The starting design is a 118-residue nanobody, modelled with all three CDR loops against helices of the flagellar secretion chaperone FliS.

Starting nanobody: EVQLVESGGGLVQAGGSLRLSCAASGSILLHINQRWYRQAPGKQRELVASIFILESAKYVDSVKGRFTISRDNAENTLYLQMNSLKPEDTAVYYCWDLIFNGGIEAYWGQGTQVTVSS

FliS target: MLDFAQGYQAYQHTSVNVKASGADIHSLVLMLFEGFLDELARVEGHIQAKRFDKKAAGVEKLLKILGGLDASLDQEKGGEVALNMHNLYQHCGHSILRASMKNNIAELEHVREVMTNLQEGWQGLLNKA

Modelled complex:
């Protein structure tokens, strides 16, 4: 298996490389959605099992992934949609922080629903390309 | 506070066409995902079509090539164009909308009846 950490680090430092290969940004964004949903499931498990040190590490990873998704929108184009997407990602981050502070996964249901829908929408764009 | 109102249903002969509308009112920042569902008598409600933020769309196999989901952002209205209608398309059609407006919430319309006669 290729080193996922190298791919993740490349995305975090990718503003120049992403612009050079536009088709690759859609695939990278889809990988971030997939990674987010995988990590969200792990954080839910950590909350339920009271593994609070692993929960804290997972929450940090979720927030970093949201930050990367947000930065990719700002790099492409501004406008009302990009601002509204930024606010949506911020809302999801706040919901994750509240779920972590309360040790209650109920608020994560909307986060999962949003991110699943975004993943499906991005997948649809790749399938048309 | 968001309301969804469907219209455009009615009685049509097999092979005919209808266009359903779902007008959204209220304060809406994003439509995260919008869908049409349908429910025939005695059956469970089923997904028909879905449209996402960037306007990619999905359809259940039984309607592919016959139905088209679309939206008009200026009119804040979701559409379902239904062509080549069959008696098995008879159902109450519902719009559904997952909305971001500072919070995240899903809304349902009240439904519109579509009846396809043979």
């Amino acid at each position: 298996m290729l080193d996922f950490a190298q791919g993740y680090q490349a995305y975090q430092h990718t503003s120049v490389n992403v612009k050079a290969s536009g088709a690759d940004i859609h695939s990278l964004v889809l990988m971030l959605f997939e990674g987010f949903l995988d990590e969200l499931a792990r954080v839910e498990g950590h909350i339920q099992a009271k593994r609070f040190d692993k929960k804290a590490a997972g929450v940090e990873k979720l927030l970093k992934i949201l930050g990367g998704l947000d930065a990719s929108l700002d790099q492409e184009k501004g406008g009302e949609v990009a601002l509204n997407m930024h606010n949506l990602y911020q809302h999801c981050g706040h919901s994750i922080l509240r779920a972590s502070m309360k040790n209650n996964i109920a608020e994560l249901e909307h986060v999962r629903e949003v991110m699943t829908n975004l993943q499906e929408g991005w997948q649809g764009l790749l399938n048309k390309a | 506070e968001v309301q969804l109102v469907e219209s455009g249903g009615g009685l049509v002969q097999a092979g005919g066409s209808l266009r359903l509308s779902c007008a959204a009112s209220g304060s809406i920042l994003l439509h995260i995902n919008q869908r049409w569902y349908r429910q025939a008598p005695g059956k469970q409600r089923e997904l028909v079509a879905s449209i996402f933020i960037l306007e990619s769309a999905k359809y259940v196999d039984s309607v592919k090539g016959r139905f088209t989901i679309s939206r008009d952002n200026a009119e804040n209205t979701l559409y379902l164009q239904m062509n080549s209608l069959k008696p098995e398309d008879t159902a109450v059609y519902y719009c559904w909308d997952l909305i971001f407006n500072g919070g995240i919430e899903a809304y349902w319309g009240q439904g519109t009846q579509v009846t396809v006669s043979s």

Numbering is sequential along each chain, with no antibody scheme. In the binder's CDR1, L29, L30 and I32 cover a patch formed by target N84, M85 and L88. CDR2 reaches target M85 and the helix from N117 to L125, while CDR3 sets F100 and I104 against target L88 and H91. All structures and binding outcomes here are computational estimates, and none has been measured.

What happens when the binder takes R35H and K58R, where R35 only grazes target N117 and K58 only grazes target E120?

Predicted affinity decreases, and the starting design remains the parent, the design on which the next mutations are made. The variant has no reliable pose, so contacts cannot explain the loss or assign it to either mutation.

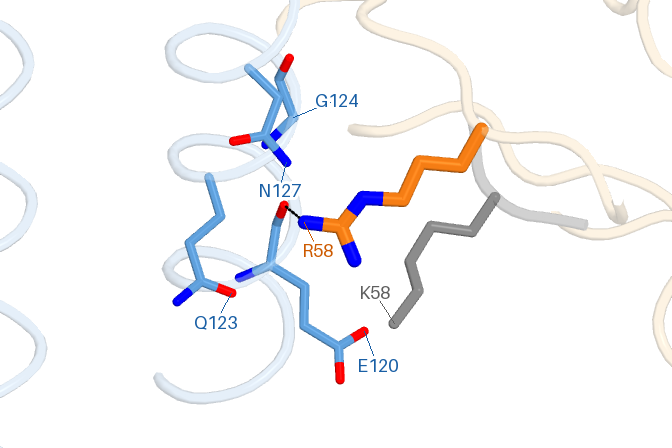
K58R beside target E120, Q123, G124 and N127, with the old side chain gray, the new one orange and target residues blue. In every panel, a dashed line is a polar contact in that particular model; some don't hold up in repeat predictions, and the text doesn't count them.

Binder L29 rests on target N84 and makes a backbone hydrogen bond to it, I53 lies against target M85, and E55 brushes target K128. How do L29Q, I53L and E55G fare together?

They bring a large predicted gain, and all three are carried forward. Yet Q29, L53 and G55 make the same contacts as the residues they replace. A better fit of leucine or extra backbone freedom from glycine might help, but the contacts do not reveal the cause.

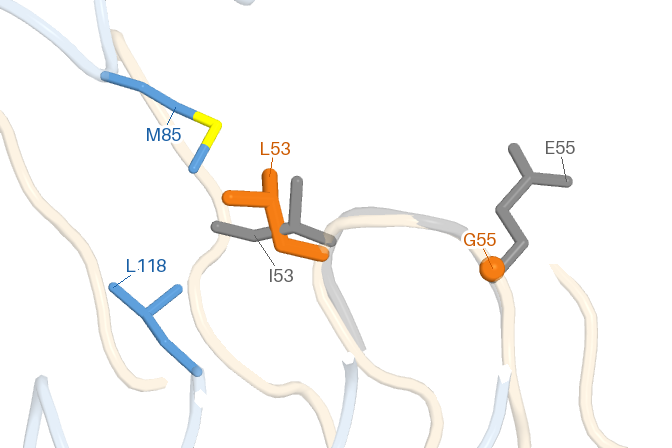
I53L and E55G, with target M85 and L118.

Binder S56 hydrogen-bonds to the backbone of target G121 and sits against G124 and L125. What does S56G do?

Computed binding goes down sharply, and the parent keeps serine. The variant cannot be placed with confidence. Removing the hydroxyl and putting a second glycine beside G55 may loosen CDR2 in this particular parent.

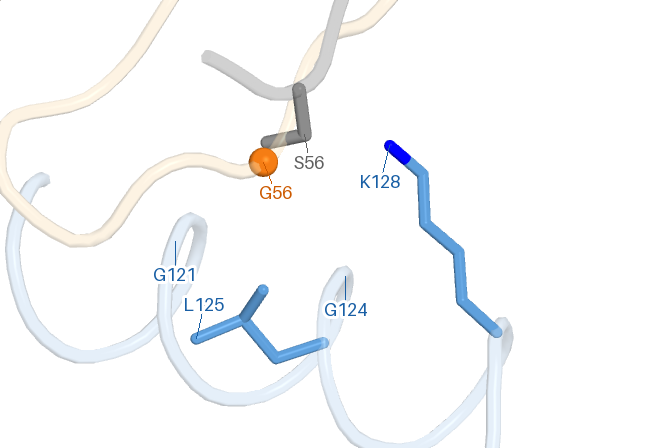
S56G, with target G121, G124, L125 and K128.

In CDR3, E105 has no consistent contact with FliS. What follows from reversing its charge with E105R?

The mutation is predicted to boost binding and joins the parent. R105 has no consistent target partner either, so direct contacts do not explain the gain. Longer-range electrostatics or a change in loop shape could contribute.

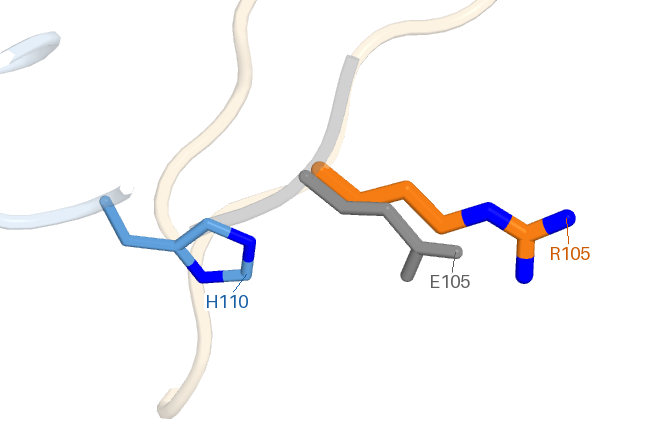
E105R, with target H110.

With R105 in place, binder S56 still bonds to the backbone of target G121 and touches G124 and L125. How does S56G fare in this parent?

Predicted affinity is about unchanged, and serine stays. G56 only skims target G121 and L125. Binder L54 gains contacts with target F33 and L118, while binder N33 loses a hydrogen bond to target N117 and I104 leaves target H110. These shifts may offset one another, and the cost of S56G appears to depend on its background.

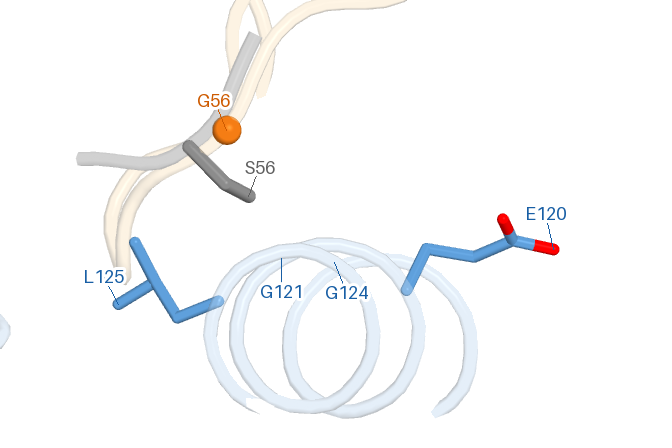
S56G, with target E120, G121, G124 and L125.

Binder I32 now touches target L88 and V114, L54 meets target G7, M85 and W122, and S56 holds its bond to target G121. What comes of combining I32L, L54M and S56K?

The result is a large predicted loss, and none is kept. L32 retains only target V114, and M54 touches target G121 and W122 but no longer G7 or M85. K56 forms a salt bridge with target E120 and bonds to its backbone. The new polar contacts may fail to repay the lost hydrophobic packing, though no mutation is isolated.

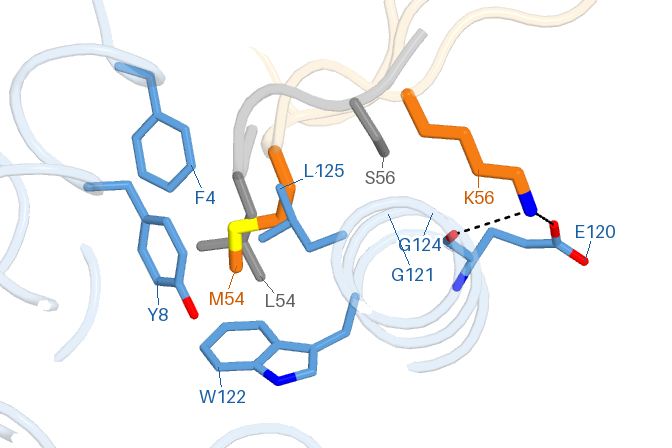
L54M and S56K, with target residues including E120, G121, W122 and G124.

What about F52Y with L98Q, given that binder F52 lies on target N117, E120 and G121, and L98 on target E113?

Computed binding holds about level, so the parent stands. Y52 keeps the ring's contacts and adds a hydrogen bond to target E120, while Q98 touches target V114 and bonds to N117. However, binder N33 loses its bond to N117 and L53 loses contact with target L118, suggesting an even trade.

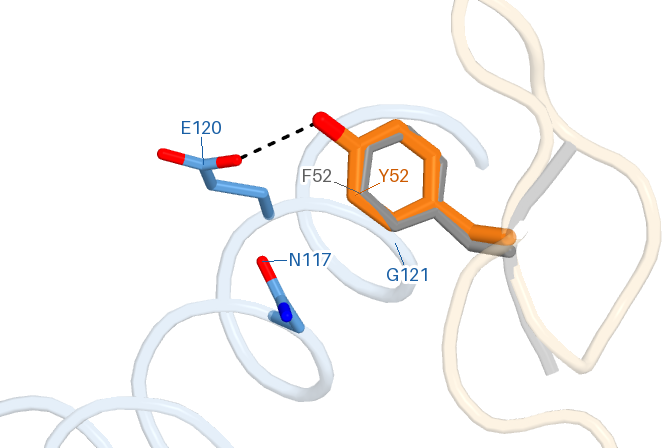
F52Y, with target N117, E120 and G121.

Binder L54 sits among target G7, M85 and W122, while W96 makes only glancing contact with target E113. What is the effect of L54W plus W96H?

Predicted affinity increases, and both mutations enter the parent. W54 keeps leucine's partners, adds target Y8, Y11, F33, L118, G121 and L125, and hydrogen-bonds to the backbone of L118. H96 makes no lasting target contact. Elsewhere, binder R35 gains a bond to target N117, and I32 leaves target L88. Tryptophan's broad ring and NH donor plausibly suit this largely hydrophobic pocket, although the trial does not separate the two mutations.

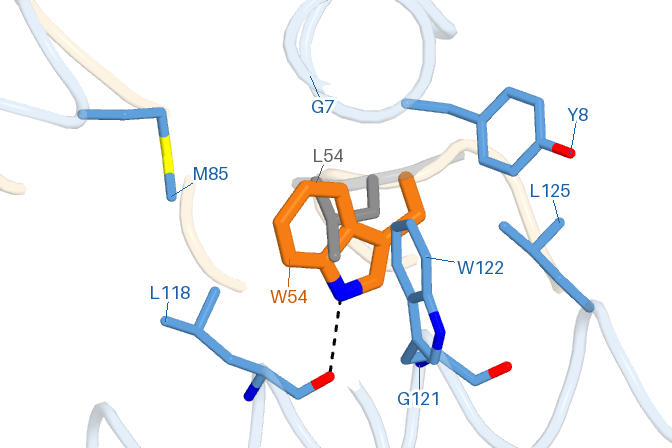
L54W, with target G7, Y8, M85, L118, G121, W122 and L125.

The ring of binder F52 now rests on target E120 and G121. What happens when F52S removes it?

There is little predicted change, and phenylalanine is retained. S52 scarcely reaches target G121, while binder I32 regains target L88. The ring seems dispensable here, perhaps because packing recovers elsewhere.

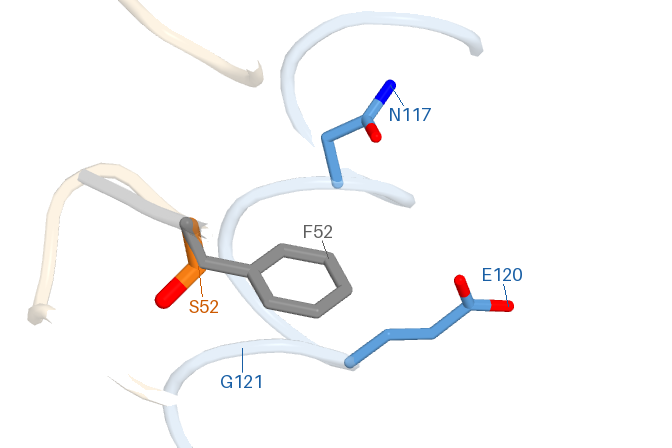
F52S, with target N117, E120 and G121.

Binder N33 both lies against target N117 and hydrogen-bonds to it. How does N33K compare?

It is predicted to diminish binding and is dropped. K33 keeps both interactions, and binder K58 gains packing against target E120, but binder R35 loses its bond to N117. The longer, positive lysine may crowd or repel that nearby arginine.

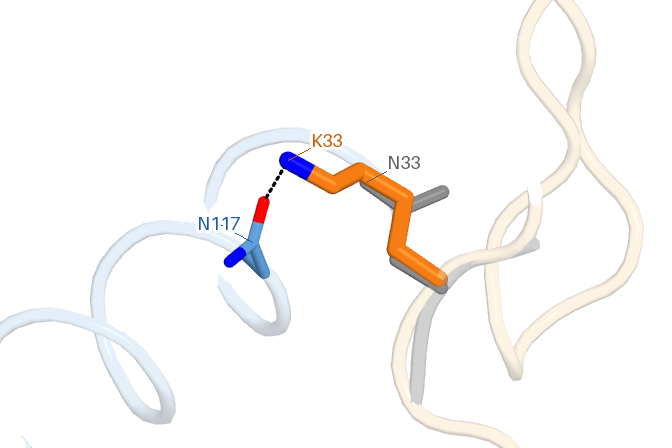
N33K, with target N117.

In CDR3, G103 lightly brushes target H91. What does a negative side chain, through G103E, do there?

Predicted affinity stays much the same, and glycine remains. E103 also makes only faint contact with H91, so the added side chain probably finds no useful partner.

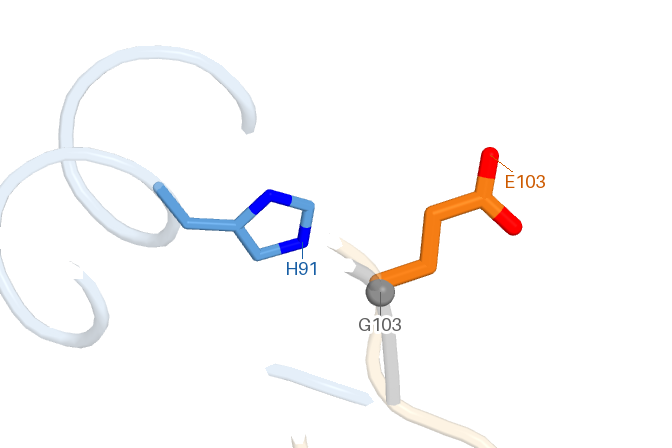
G103E, with target H91.

Binder N33 bonds to target N117, K58 forms a salt bridge with target E120, and I104 nestles among target L88, H91, H110 and V114. Where do N33L, K58L and I104F lead?

Computed binding goes down steeply, leaving the parent as it is. No dependable pose emerges. The leucines cannot supply the side-chain hydrogen bond or the salt bridge, and phenylalanine may be too bulky for isoleucine's place. Any of these could contribute.

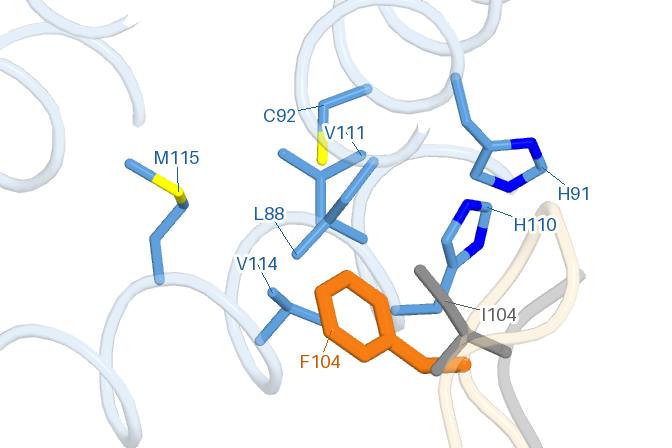
I104F, with the variant laid onto the parent's pose, beside target residues including L88, H91, H110 and V114.

Binder G103 still has only marginal contact with target H91. What results from G103A?

Neither a gain nor a loss is predicted, and the parent is kept. A103 just grazes H91, as glutamate does. This position appears to tolerate both side chains without profiting from either.

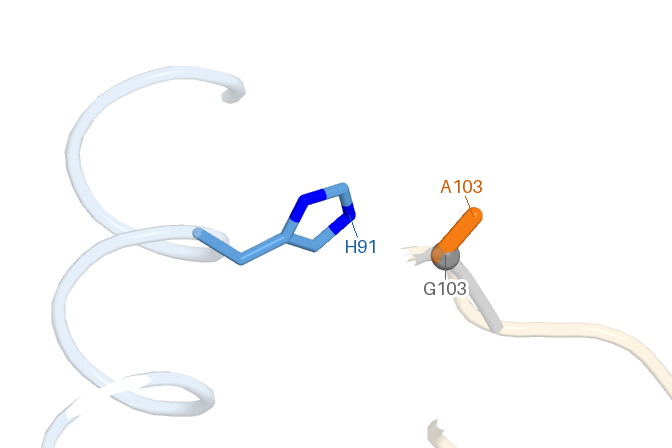
G103A, with target H91.

Binder Q29 makes a backbone hydrogen bond to target N84, L53 touches target M85 and L118, and F100 covers target N87, L88 and H91. How does the design respond to Q29S, L53F and F100N?

Predicted affinity decreases greatly, and the set is discarded. With no trustworthy pose, the cause is uncertain. Asparagine may give up useful aromatic packing at position 100, or phenylalanine may overfill the space at 53.

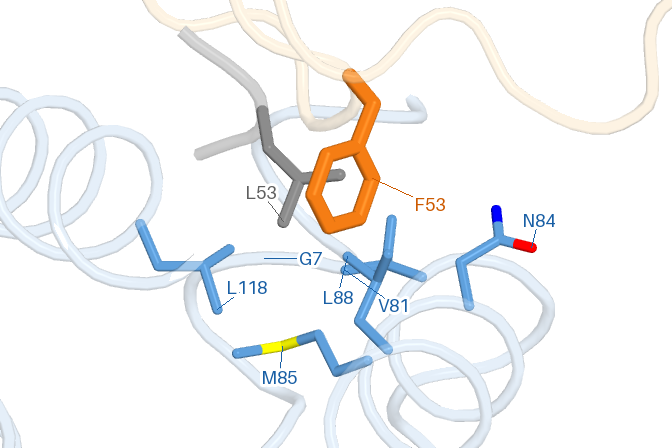
L53F, with target G7, V81, N84, M85, L88 and L118.

What do L30F and F52D do, when binder L30 fits against target N84, M85 and L88, and F52 against target E120 and G121?

The pair is predicted to diminish binding severely and is not adopted. Its placement on FliS is unresolved. Since serine is tolerated at 52, losing that ring is unlikely to be the whole reason. Crowding by F30, or repulsion between D52 and target E120, is more plausible.

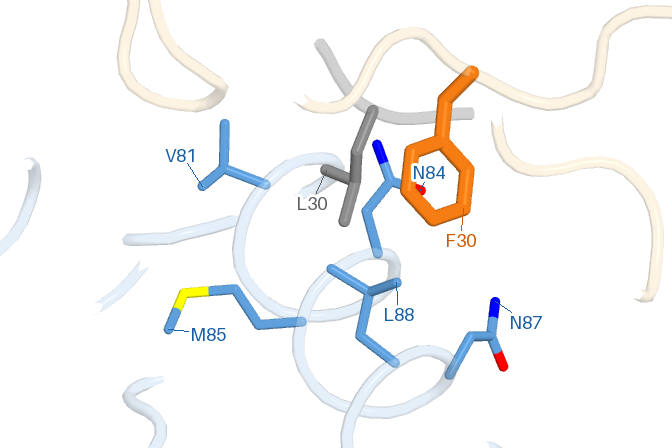
L30F, with target V81, N84, M85, N87 and L88.

Binder G55, next to W54, makes only slight contact with target F4. What is the outcome of G55F?

A large predicted loss follows, so glycine stays. The variant yields no reliable pose to inspect. A bulky ring, or the loss of glycine's backbone freedom, may keep CDR2 from seating W54.

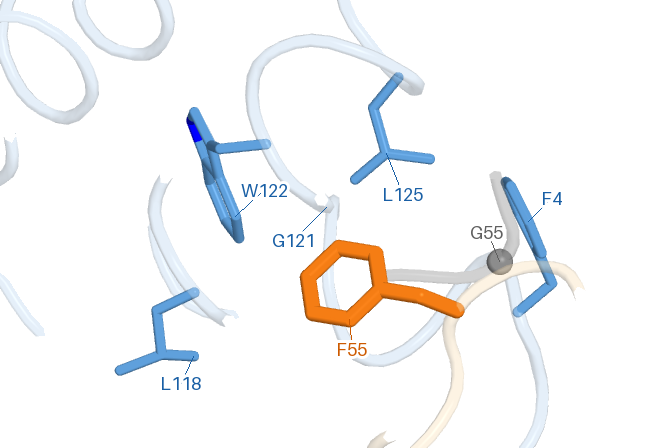
G55F, with target F4, L118, G121, W122 and L125.

The best design overall carries L29Q, I53L, L54W, E55G, W96H and E105R. It has a confidently modelled interface and a large predicted gain over the start.

Final nanobody: EVQLVESGGGLVQAGGSLRLSCAASGSIQLHINQRWYRQAPGKQRELVASIFLWGSAKYVDSVKGRFTISRDNAENTLYLQMNSLKPEDTAVYYCHDLIFNGGIRAYWGQGTQVTVSS

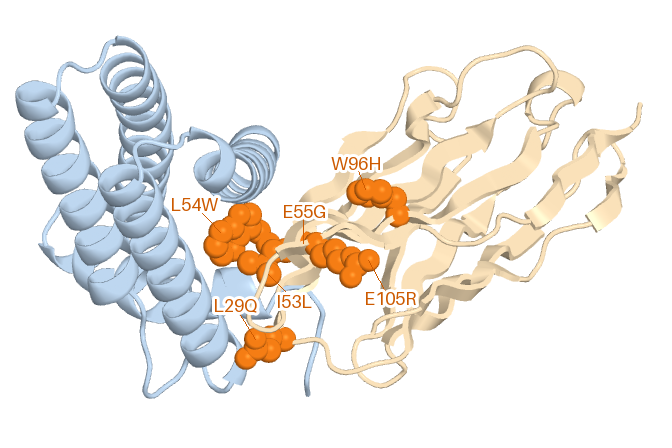
The final complex, with FliS pale blue, the nanobody pale orange and side chains that differ from the start as orange spheres.

Against FliS, the predictions favor hydrophobic packing on the helices, edged with polar contacts. In CDR2, that means tryptophan at 54 in the pocket lined by target Y8, Y11, F33, L118 and W122, flanked by leucine at 53 and glycine at 55. The binder's aliphatic L30 and I104 and aromatic F100 cover the patch around target L88. Its N33 and R35 offer hydrogen bonds to target N117, its small polar S56 meets the backbone of target G121, and its positive K58 pairs with target E120. Arginine is favored over glutamate at binder position 105, despite lacking a steady partner.

Binder position 52 accepts tyrosine or serine, and 103 accepts alanine or glutamate, with no predicted benefit. The predictions argue against lysine at 33 and phenylalanine at 55. More tentatively, because these mutations come only in combinations, they disfavor phenylalanine at 30, 53 or 104, a negative charge at 52, leucine in place of the polar residues at 33 and 58, and removal of the ring at 100.